Target, an S1 RNA-binding domain-containing protein: MRQELPGQVTELIPFGVFVQVADGIEGLVHLRELAWTPVETPSDVVEVGDKITVVVTEIDRERRRLALSRRQGSSAGV

Starting antibody Fv: VH: QVQLVQSGAEVKKPGESVKVSCKASGYISPYLIIHWVRQAPGQGLEWMGWILIKLGSIQYNEKFKGRVTITADKSTSTAYMELSSLRSEDTAVYYCARFDQEEHYWGQGTTVTVSS VL: DIQMTQSPSSLSASVGDRVTITCKASQNVGKQLAWYQQKPGKAPKLLISSASTLASGVPSRFSGSGSGTDFTLTISSLQPEDFATYFCQQLYDELPTFGQGTKVEIK

Structure prediction before any mutation:
């Protein structure tokens, strides 16, 4: 399922960023999903409070995780 | 000031289970991830798993598949690690830890001794 | 899993020596690498985060460098309180892993 969502960056952690996409609904964007070019640390491309567009890439019920992608949401300038 | 305070030392027999607690206090991010890491005597650090307390997201080290259960109590900012079917090689110090971008915090450690 | 390999596994040094410890990741981890100091009976203490950022309260004789797969911890002038075991840790993956450790002993 592909769904573009507006979201707001809520926290940076070593392997990615948390993004709130609705009240009480947060997902994780891994470093590899922040940009098409390699990202060494999340603060290179985003900061807490940034409004970004993300795509849901996976809903992992076993791990209770919503996986998001920033690079897919903003790629090619769409 | 962030602190992680763990439950006290435990002595167990092979085949039993142990449950270690880790209470976070001080400034608590709503995205608090608590990691569990153990260290056998004279050995290195071995990562066991983590939990994101607010959302309940969990990741385990496959080495412990089926024996470790990590849980949390959101209202008290407390994480728990339970290790079942204990063996003598599970004798170790068990740490909880928080790995923020620039600062890392470790609990004081909980010694678990498994002997007959 | 991303494997972290430290070199050397142990070394003997004198007060005042320059000490260099290396850590090699099996995959590119960007700058998501930490260095720790650990003394017997104590929890690990963070020295360096993000490959090169000195943690709060850590003396400036400690420095870190590198990115990608090859990382170095340097102690510019070893002090008596620096005899300890040092670990690297990658934080790029959701499965963080540690190096096997480097024991720094008094000569």
């Amino acid at each position: 399922m592909r769904q573009e969502l507006p979201g707001q960056v809520t926290e940076l952690i070593p392997f990615g960023v948390f993004v709130q996409v609705a009240d009480g609904i947060e997902g994780l964007v891994h470093l590899r999903e922040l940009a098409w070019t390699p990202v060494e640390t999340p603060s290179d491309v985003v900061e807490v409070g940034d409004k970004i567009t993300v795509v849901v890439t996976e809903i992992d019920r076993e791990r209770r995780r919503l996986a998001l992608s920033r690079r897919q949401g903003s790629s090619a300038g769409v | 000031q962030v602190q992680l305070v763990q439950s006290g030392a435990e002595v167990k027999k092979p085949g039993e289970s142990v449950k270690v607690s880790c209470k976070a206090s001080g400034y608590i991010s709503p995205y608090l991830i608590i990691h569990w890491v153990r260290q056998a005597p004279g050995q290195g650090l071995e990562w066991m798993g983590w939990i994101l307390i607010k959302l309940g997201s969990i990741q385990y080290n496959e080495k412990f598949k089926g024996r470790v259960t990590i849980t949390a109590d959101k209202s008290t900012s407390t994480a728990y690690m339970e290790l079942s079917s204990l063996r003598s090689e599970d004798t170790a110090v068990y740490y909880c830890a928080r790995f923020d971008q620039e600062e890392h915090y470790w609990g004081q450690g909980t010694t678990v001794t498994v002997s007959s | 899993d991303i494997q972290m390999t430290q070199s050397p596994s142990s070394l003997s040094a004198s007060v005042g020596d320059r000490v260099t410890i290396t850590c090699k990741a099996s995959q590119n981890v960007g700058k998501q690498l930490a260095w720790y100091q650990q003394k017997p009976g104590k929890a690990p203490k963070l020295l360096i985060s993000s490959a090169s950022t000195l943690a709060s309260g850590v003396p400036s004789r400690f420095s870190g460098s590198g990115s990608g797969t090859d990382f170095t911890l340097t102690i510019s002038s070893l002090q008596p309180e620096d005899f300890a075991t040092y670990f690297c840790q990658q934080l790029y993956d959701e499965l963080p892993t540690f190096g096997q450790g480097t024991k720094v002993e008094i000569k």

Numbering is sequential along each chain. The target site spans strands and loops, with exposed hydrophobic residues (Pro14, Phe15, Phe18), acidic ones (Glu11, Glu26, Glu40) and a basic run, Arg63 to Arg65. All structures and outcomes here are computed, so every verdict on binding is a prediction. The baseline is the best design so far, initially the starting antibody.

## Candidate 1

Problem: Heavy-chain Leu52 packs against target Phe18. Light-chain Gln32 contacts target Pro14 and Leu31 and hydrogen-bonds to Thr41 and the Glu40 backbone. What follows from Leu52 to Ile and Gln32 to Trp?

Solution: Predicted affinity decreases sharply, and no reliable pose emerges. Tryptophan may be unable to reproduce glutamine's bonds, though either substitution could be responsible.

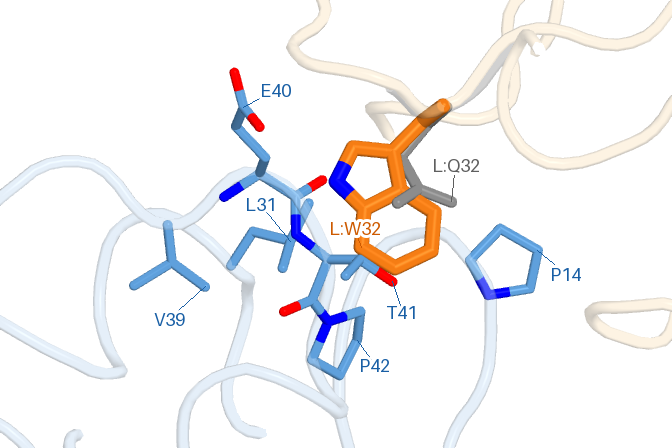
Light-chain Gln32 to Trp, overlaid on the earlier pose near Pro14, Glu40 and Thr41, with the old side chain gray, the new orange and target residues blue. Throughout, dashed lines are the polar contacts of just the one model drawn; the text counts only contacts that most of the models share.

## Candidate 2

Problem: Heavy-chain Tyr31 lies against target Thr10, Glu11, Phe18 and Glu26, hydrogen-bonding to Thr10. Heavy-chain Ser57 bonds to the target Arg64 backbone. How do Tyr31 to Asn and Ser57 to Arg fare?

Solution: The candidate underperforms badly in silico, with no dependable placement. Plausibly, asparagine covers too little surface, or the target's arginines repel the new one.

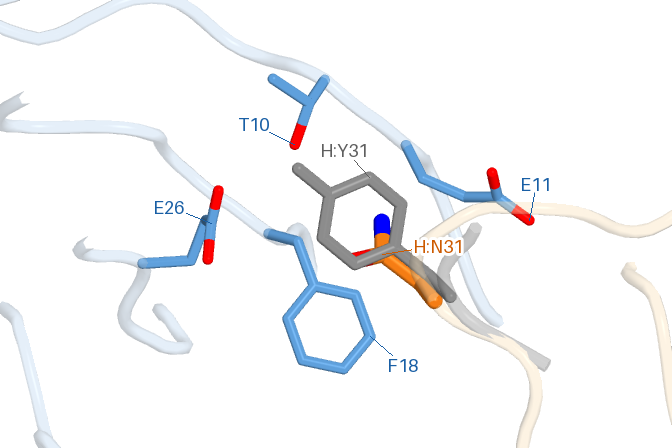
Heavy-chain Tyr31 to Asn, overlaid on the earlier pose beside Thr10, Glu11, Phe18 and Glu26.

## Candidate 3

Problem: Light-chain Gln32 and Leu91 both rest on target Pro14. What about Gln32 to Lys with Leu91 to Asn?

Solution: Predicted affinity decreases steeply, leaving the pose uncertain. Charged and polar replacements may cover the nonpolar proline poorly.

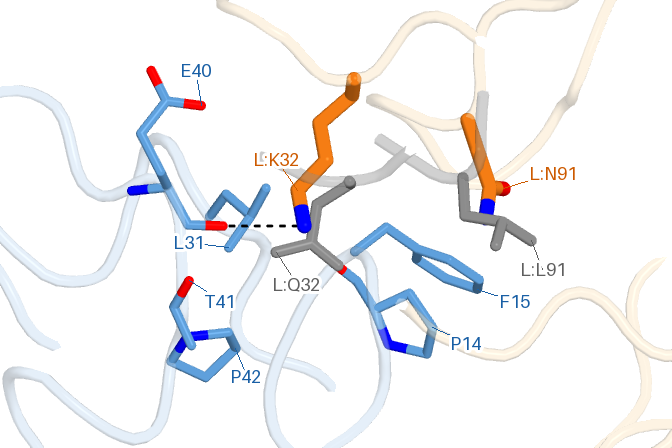
Light-chain Gln32 to Lys and Leu91 to Asn, near Pro14, Leu31 and Glu40.

## Candidate 4

Problem: Heavy-chain Ile33 packs against target Phe18, while light-chain Asp93 grazes target Phe15 and His30. Do Ile33 to Leu and Asp93 to Asn help?

Solution: The pair underperforms in silico. Asn93 remains peripheral, but Leu33 shifts to target Ile13 and Phe15. Heavy-chain Tyr31 also loses its Phe18 contact and Thr10 bond. Uncovering Phe18 probably outweighs the packing gained elsewhere.

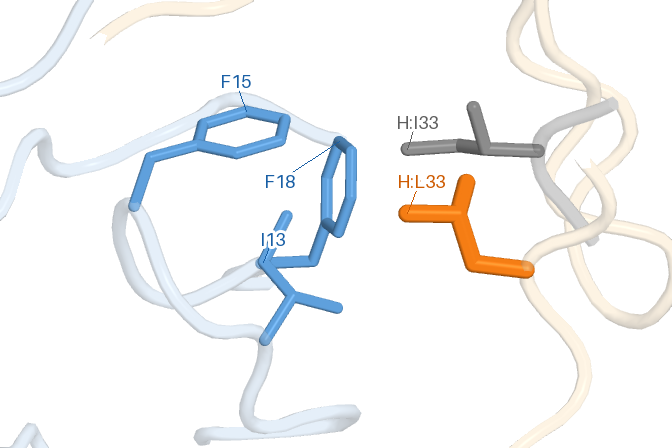
Heavy-chain Ile33 to Leu, with Ile13, Phe15 and Phe18.

## Candidate 5

Problem: Heavy-chain Tyr31 covers the target patch around Glu11. Light-chain Tyr92 contacts target His30 and Leu31, bonding to His30 through its own backbone. What do Tyr31 to Val and Tyr92 to Phe do?

Solution: Predicted affinity decreases, and the pose is unresolved. Phenylalanine keeps a ring and could keep the backbone bond, so the small, nonpolar valine seems the likelier cause.

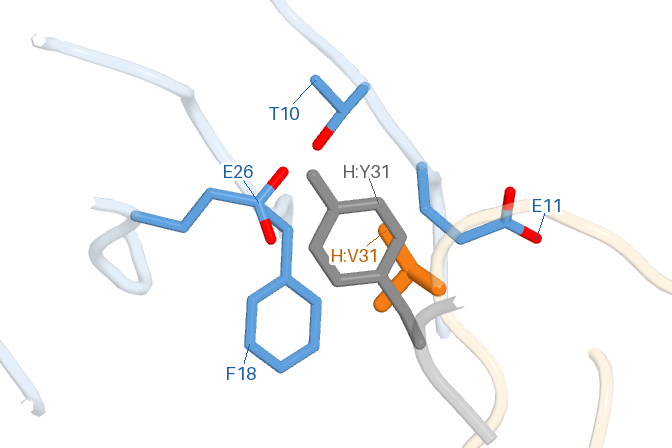
Heavy-chain Tyr31 to Val, with Thr10, Glu11, Phe18 and Glu26.

## Candidate 6

Problem: Heavy-chain Leu55 brushes target Glu26 and Arg64. Light-chain Glu94 packs against target Phe15 and forms a salt bridge with Arg65. How do Leu55 to Ile and Glu94 to Gly compare?

Solution: They underperform by a wide margin in silico, without a credible pose. Glycine offers neither charge nor side-chain packing, which may explain the loss.

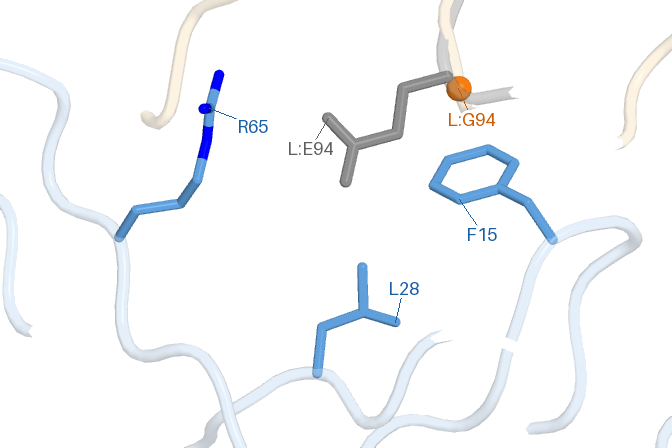
Light-chain Glu94 to Gly, with Phe15, Leu28 and Arg65.

## Candidate 7

Problem: Heavy-chain Ser57 bonds to the target Arg64 backbone, and light-chain Lys31 leans on target Glu40. What happens with Ser57 to Glu and Lys31 to Asn?

Solution: A large decrease in predicted affinity follows, with no trustworthy pose. Glutamate complements the arginines in charge but probably cannot replace serine's backbone bond. Losing the lysine beside Glu40 could also matter.

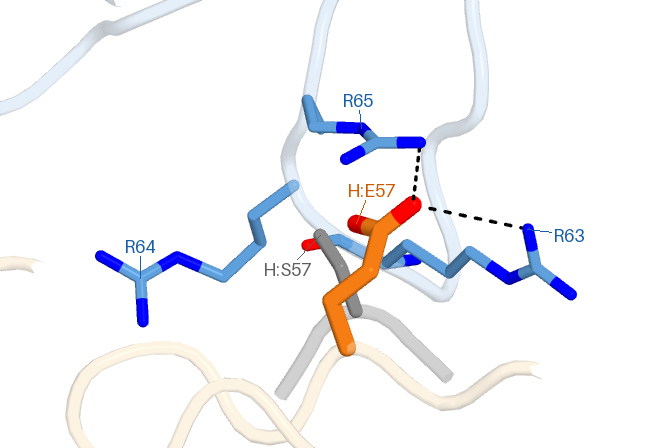
Heavy-chain Ser57 to Glu, with Arg63, Arg64 and Arg65.

## Candidate 8

Problem: Heavy-chain Ser57 bonds to target Arg64, and light-chain Leu91 covers target Pro14. What comes of Ser57 to Thr with Leu91 to Gly?

Solution: In silico, the candidate underperforms severely and finds no convincing pose. Threonine retains a hydroxyl, so removing leucine from Pro14 is the more plausible cause.

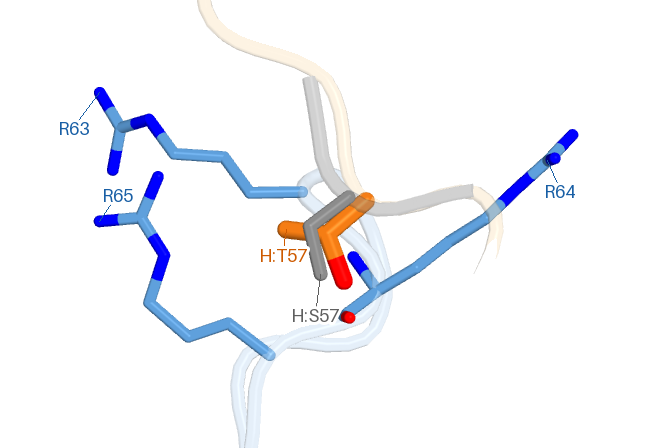
Heavy-chain Ser57 to Thr, overlaid on the earlier pose beside Arg63, Arg64 and Arg65.

## Candidate 9

Problem: Heavy-chain Leu55 skims target Glu26 and Arg64, while heavy-chain Ile58 bonds backbone to backbone with target Arg63. Are Leu55 to Pro and Ile58 to Asp improvements?

Solution: Predicted affinity decreases. Pro55 only grazes Glu26, and Asp58 bonds to Arg63 through its backbone without adding a salt bridge. Heavy-chain Gln101 and light-chain Gln32 lose their bonds to target Thr41, perhaps because the antibody shifts.

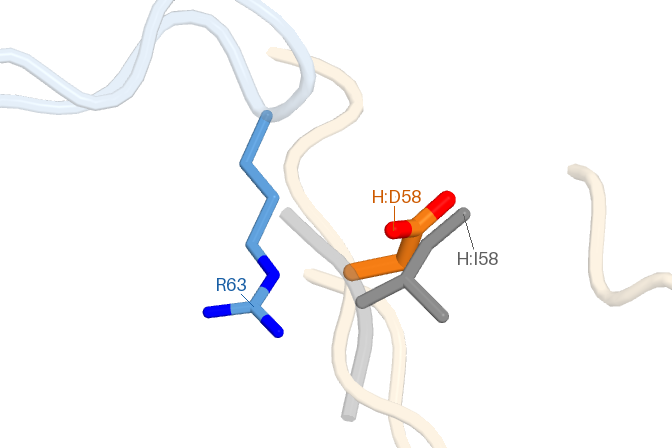
Heavy-chain Ile58 to Asp, beside Arg63.

## Candidate 10

Problem: Heavy-chain Ser29 and Ser57 hydrogen-bond to target Glu11 and Arg64, respectively. How does Ser29 to Phe fare alongside Ser57 to Thr?

Solution: Predicted affinity decreases greatly, and placement is uncertain. Phenylalanine may be at fault, putting a bulky nonpolar ring beside a carboxylate.

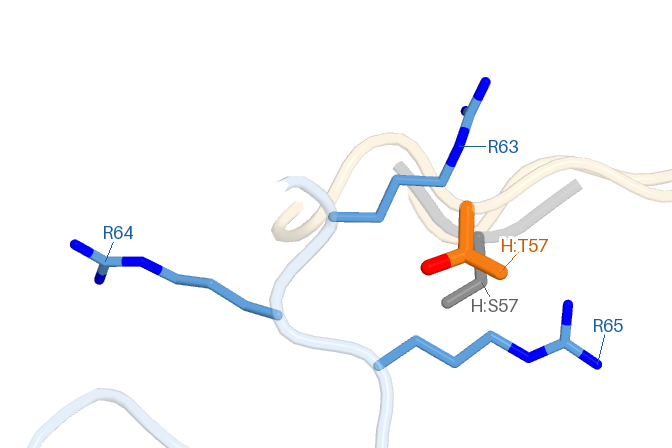
Heavy-chain Ser57 to Thr, with Arg63, Arg64 and Arg65.

## Candidate 11

Problem: Heavy-chain Gly56 brushes target Arg63 and Arg64, and light-chain Asp93 grazes target Phe15 and His30. What do Gly56 to Glu and Asp93 to Leu bring?

Solution: The candidate underperforms in silico and lacks a reliable pose. Such faint original contacts do not explain why.

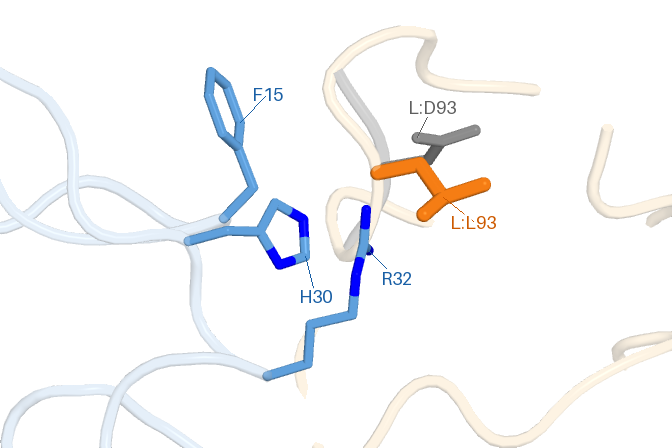
Light-chain Asp93 to Leu, with Phe15, His30 and Arg32.

## Candidate 12

Problem: Heavy-chain Tyr31 bonds to target Thr10 and covers Glu11, Phe18 and Glu26. Heavy-chain Ser57 bonds to target Arg64. What follows from Tyr31 to His with Ser57 to Thr?

Solution: The pair outperforms the baseline in silico and replaces it. His31 keeps the ring packing and trades the Thr10 bond for bonds to Glu11 and Glu26. Thr57 keeps its Arg64 bond and adds packing against target Arg64 and Arg65. Histidine's ring nitrogens probably suit the acidic patch. Threonine may contribute too, but it is never tested alone and does not rescue candidates 8 and 10.

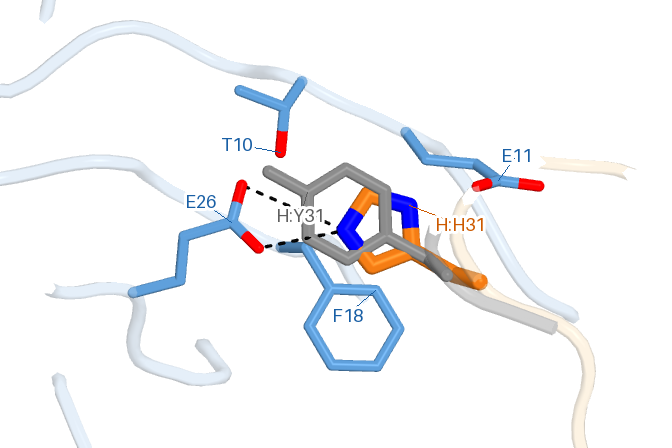
Heavy-chain Tyr31 to His, with Thr10, Glu11, Phe18 and Glu26.

## Candidate 13

Problem: Heavy-chain Ile28 has no lasting target contact, while heavy-chain Gln101 now rests on target Ile13 and Pro14. What about Ile28 to Thr and Gln101 to Leu?

Solution: Predicted affinity increases, and both substitutions enter the baseline. Thr28 makes no lasting contact either, and Leu101 packs only against Pro14. Leucine may suit that nonpolar surface, but the contacts do not clearly explain the gain.

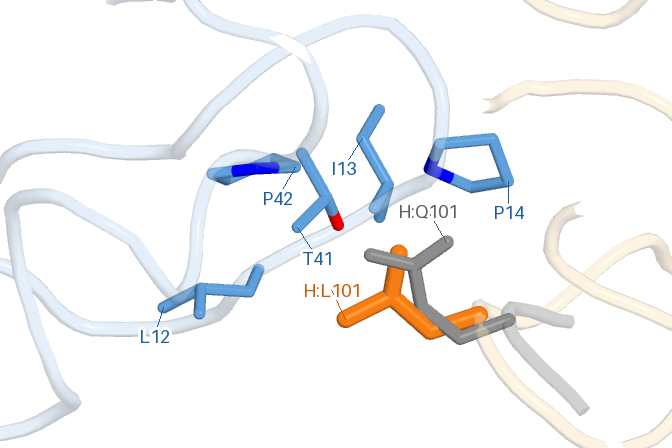
Heavy-chain Gln101 to Leu, near Ile13, Pro14 and Thr41.

## Candidate 14

Problem: Heavy-chain Ile33 sits on target Phe18, and light-chain Asp93 skims target Phe15 and His30. How do Ile33 to Pro and Asp93 to His fare?

Solution: They underperform heavily in silico. Pro33 still meets Phe18 and His93 grazes Phe15, but heavy-chain His31 loses its Phe18 packing and its bonds to target Glu11. Proline may distort the loop, outweighing new contacts such as a salt bridge from heavy-chain Glu62 to target Arg63.

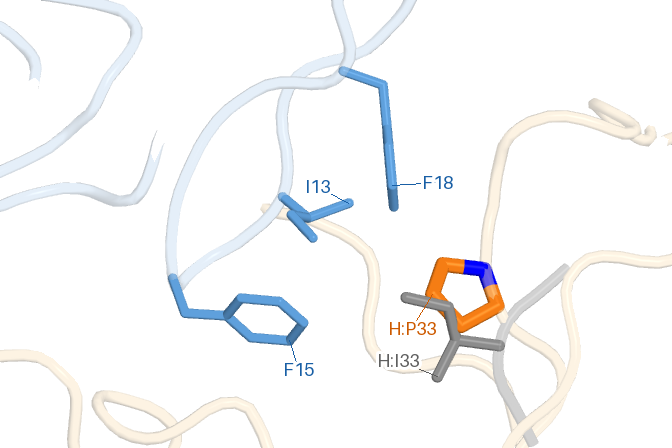
Heavy-chain Ile33 to Pro, with Ile13, Phe15 and Phe18.

## Candidate 15

Problem: Heavy-chain Pro30 packs against target Glu11. Heavy-chain Thr57 bonds to target Arg64 and packs against it and Arg65. What results from Pro30 to Thr and Thr57 to Ile?

Solution: Predicted affinity decreases. Thr30 loses steady contact, and Ile57 merely brushes target Arg63 and Arg64. Heavy-chain His31 and Ile58 lose their bonds to Glu11 and Arg63, respectively, suggesting that both loops loosen.

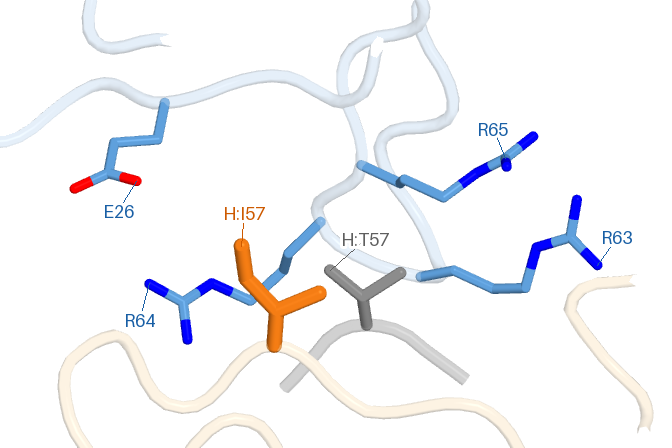
Heavy-chain Thr57 to Ile, near Arg63, Arg64 and Arg65.

## Candidate 16

Problem: Heavy-chain Ser29 bonds to target Glu11, and heavy-chain Ile58 pairs with the target Arg63 backbone. Do Ser29 to Lys and Ile58 to Trp matter?

Solution: Predicted affinity is essentially unchanged, so the baseline stays. Trp58 keeps the backbone pairing, packs against target Glu62 and Arg63, and bonds to that glutamate's backbone. Lys29 touches Glu11 without bonding, and heavy-chain Asp100 comes close to the same acid. Gains and losses may cancel.

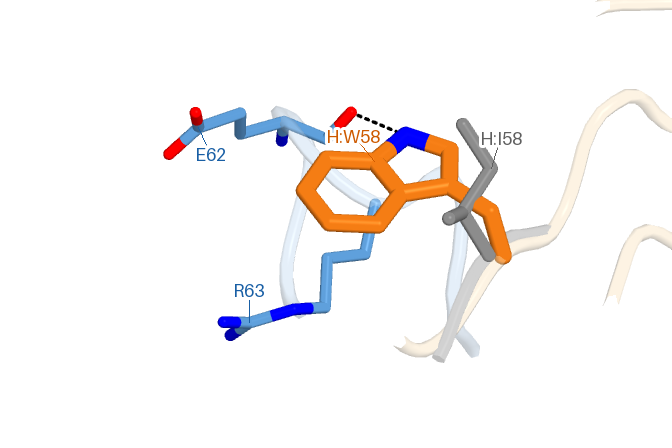
Heavy-chain Ile58 to Trp, with Glu62 and Arg63.

## Candidate 17

Problem: Heavy-chain Phe99 grazes target Pro14, and light-chain Gly30 grazes target Glu40. What do Phe99 to Tyr and Gly30 to Ser do?

Solution: This candidate underperforms in silico. Tyr99 stays marginal, while Ser30 bonds to the target backbone at Val39 and Glu40. However, light-chain Lys31 and Ser67 lose bonds to Glu40, and light-chain Gln32 loses its bond to target Thr41. The new bonds seem to displace a better network.

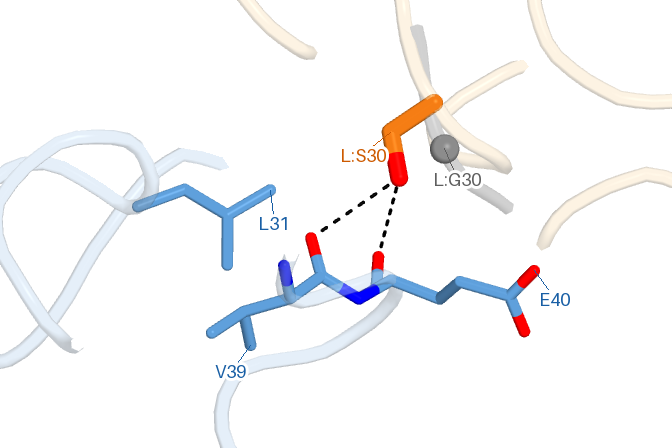
Light-chain Gly30 to Ser, with Leu31, Val39 and Glu40.

## Candidate 18

Problem: Heavy-chain Thr57 grips target Arg64 and Arg65, and heavy-chain Leu101 covers target Pro14. What happens with Thr57 to Leu and Leu101 to Gln?

Solution: Predicted affinity decreases sharply. Gln101 still meets Pro14, and Leu57 packs against Arg64 without bonding. Heavy-chain Lys54 loses its salt bridge to target Glu26, heavy-chain Ile58 its bond to target Arg63, and light-chain Gln32 its bond to target Thr41. The missing hydroxyl likely matters, as in candidate 15, though restoring glutamine may also cost something.

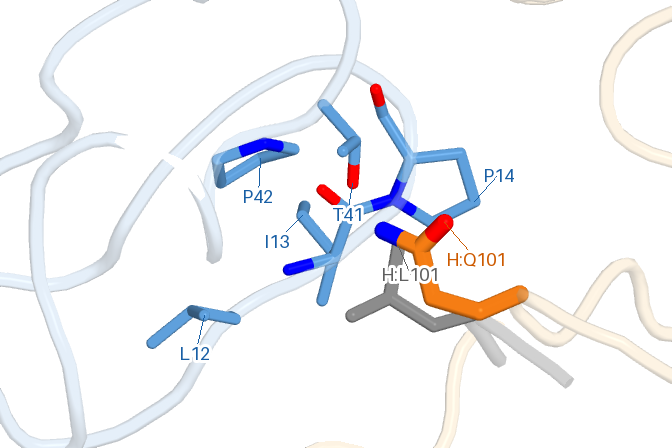
Heavy-chain Leu101 to Gln, near Ile13, Pro14 and Thr41.

## What the predictions favor

The best design overall is candidate 13: VH: QVQLVQSGAEVKKPGESVKVSCKASGYTSPHLIIHWVRQAPGQGLEWMGWILIKLGTIQYNEKFKGRVTITADKSTSTAYMELSSLRSEDTAVYYCARFDLEEHYWGQGTTVTVSS VL: DIQMTQSPSSLSASVGDRVTITCKASQNVGKQLAWYQQKPGKAPKLLISSASTLASGVPSRFSGSGSGTDFTLTISSLQPEDFATYFCQQLYDELPTFGQGTKVEIK

It carries heavy-chain Ile28 to Thr, Tyr31 to His, Ser57 to Thr and Gln101 to Leu. It far outperforms the start in silico, with a moderately confident modelled interface.

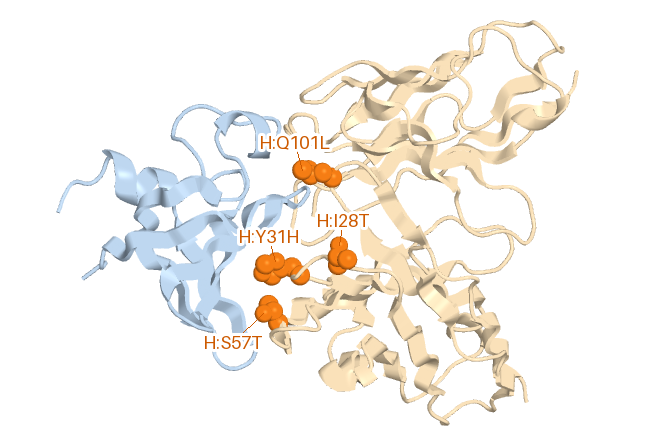
The final complex, with the target pale blue, the binder pale orange and side chains that differ from the start as orange spheres.

Because substitutions come in pairs, individual preferences are inferences. On the heavy chain, the predictions favor a hydrogen-bonding ring at position 31 facing target Glu11 and Glu26, and a small hydroxyl side chain at 57 for the target Arg64 backbone. Position 58 bonds through its backbone and appears to tolerate bulk.

The target's hydrophobic surface favors nonpolar cover: heavy-chain Ile33 and Leu52 on Phe18, heavy-chain Trp50 on Phe15, and heavy-chain Leu101 and light-chain Leu91 on Pro14. Light-chain Gln32 supplies an amide near target Glu40 and Thr41, Tyr92 on that chain covers target His30 and Leu31, and an acid at light-chain 94 meets target Arg65.

The predictions argue against charged or purely hydrophobic side chains at heavy-chain 57, proline at heavy-chain 33, glycine at light-chain 91 or 94, and new contacts that cost established hydrogen bonds.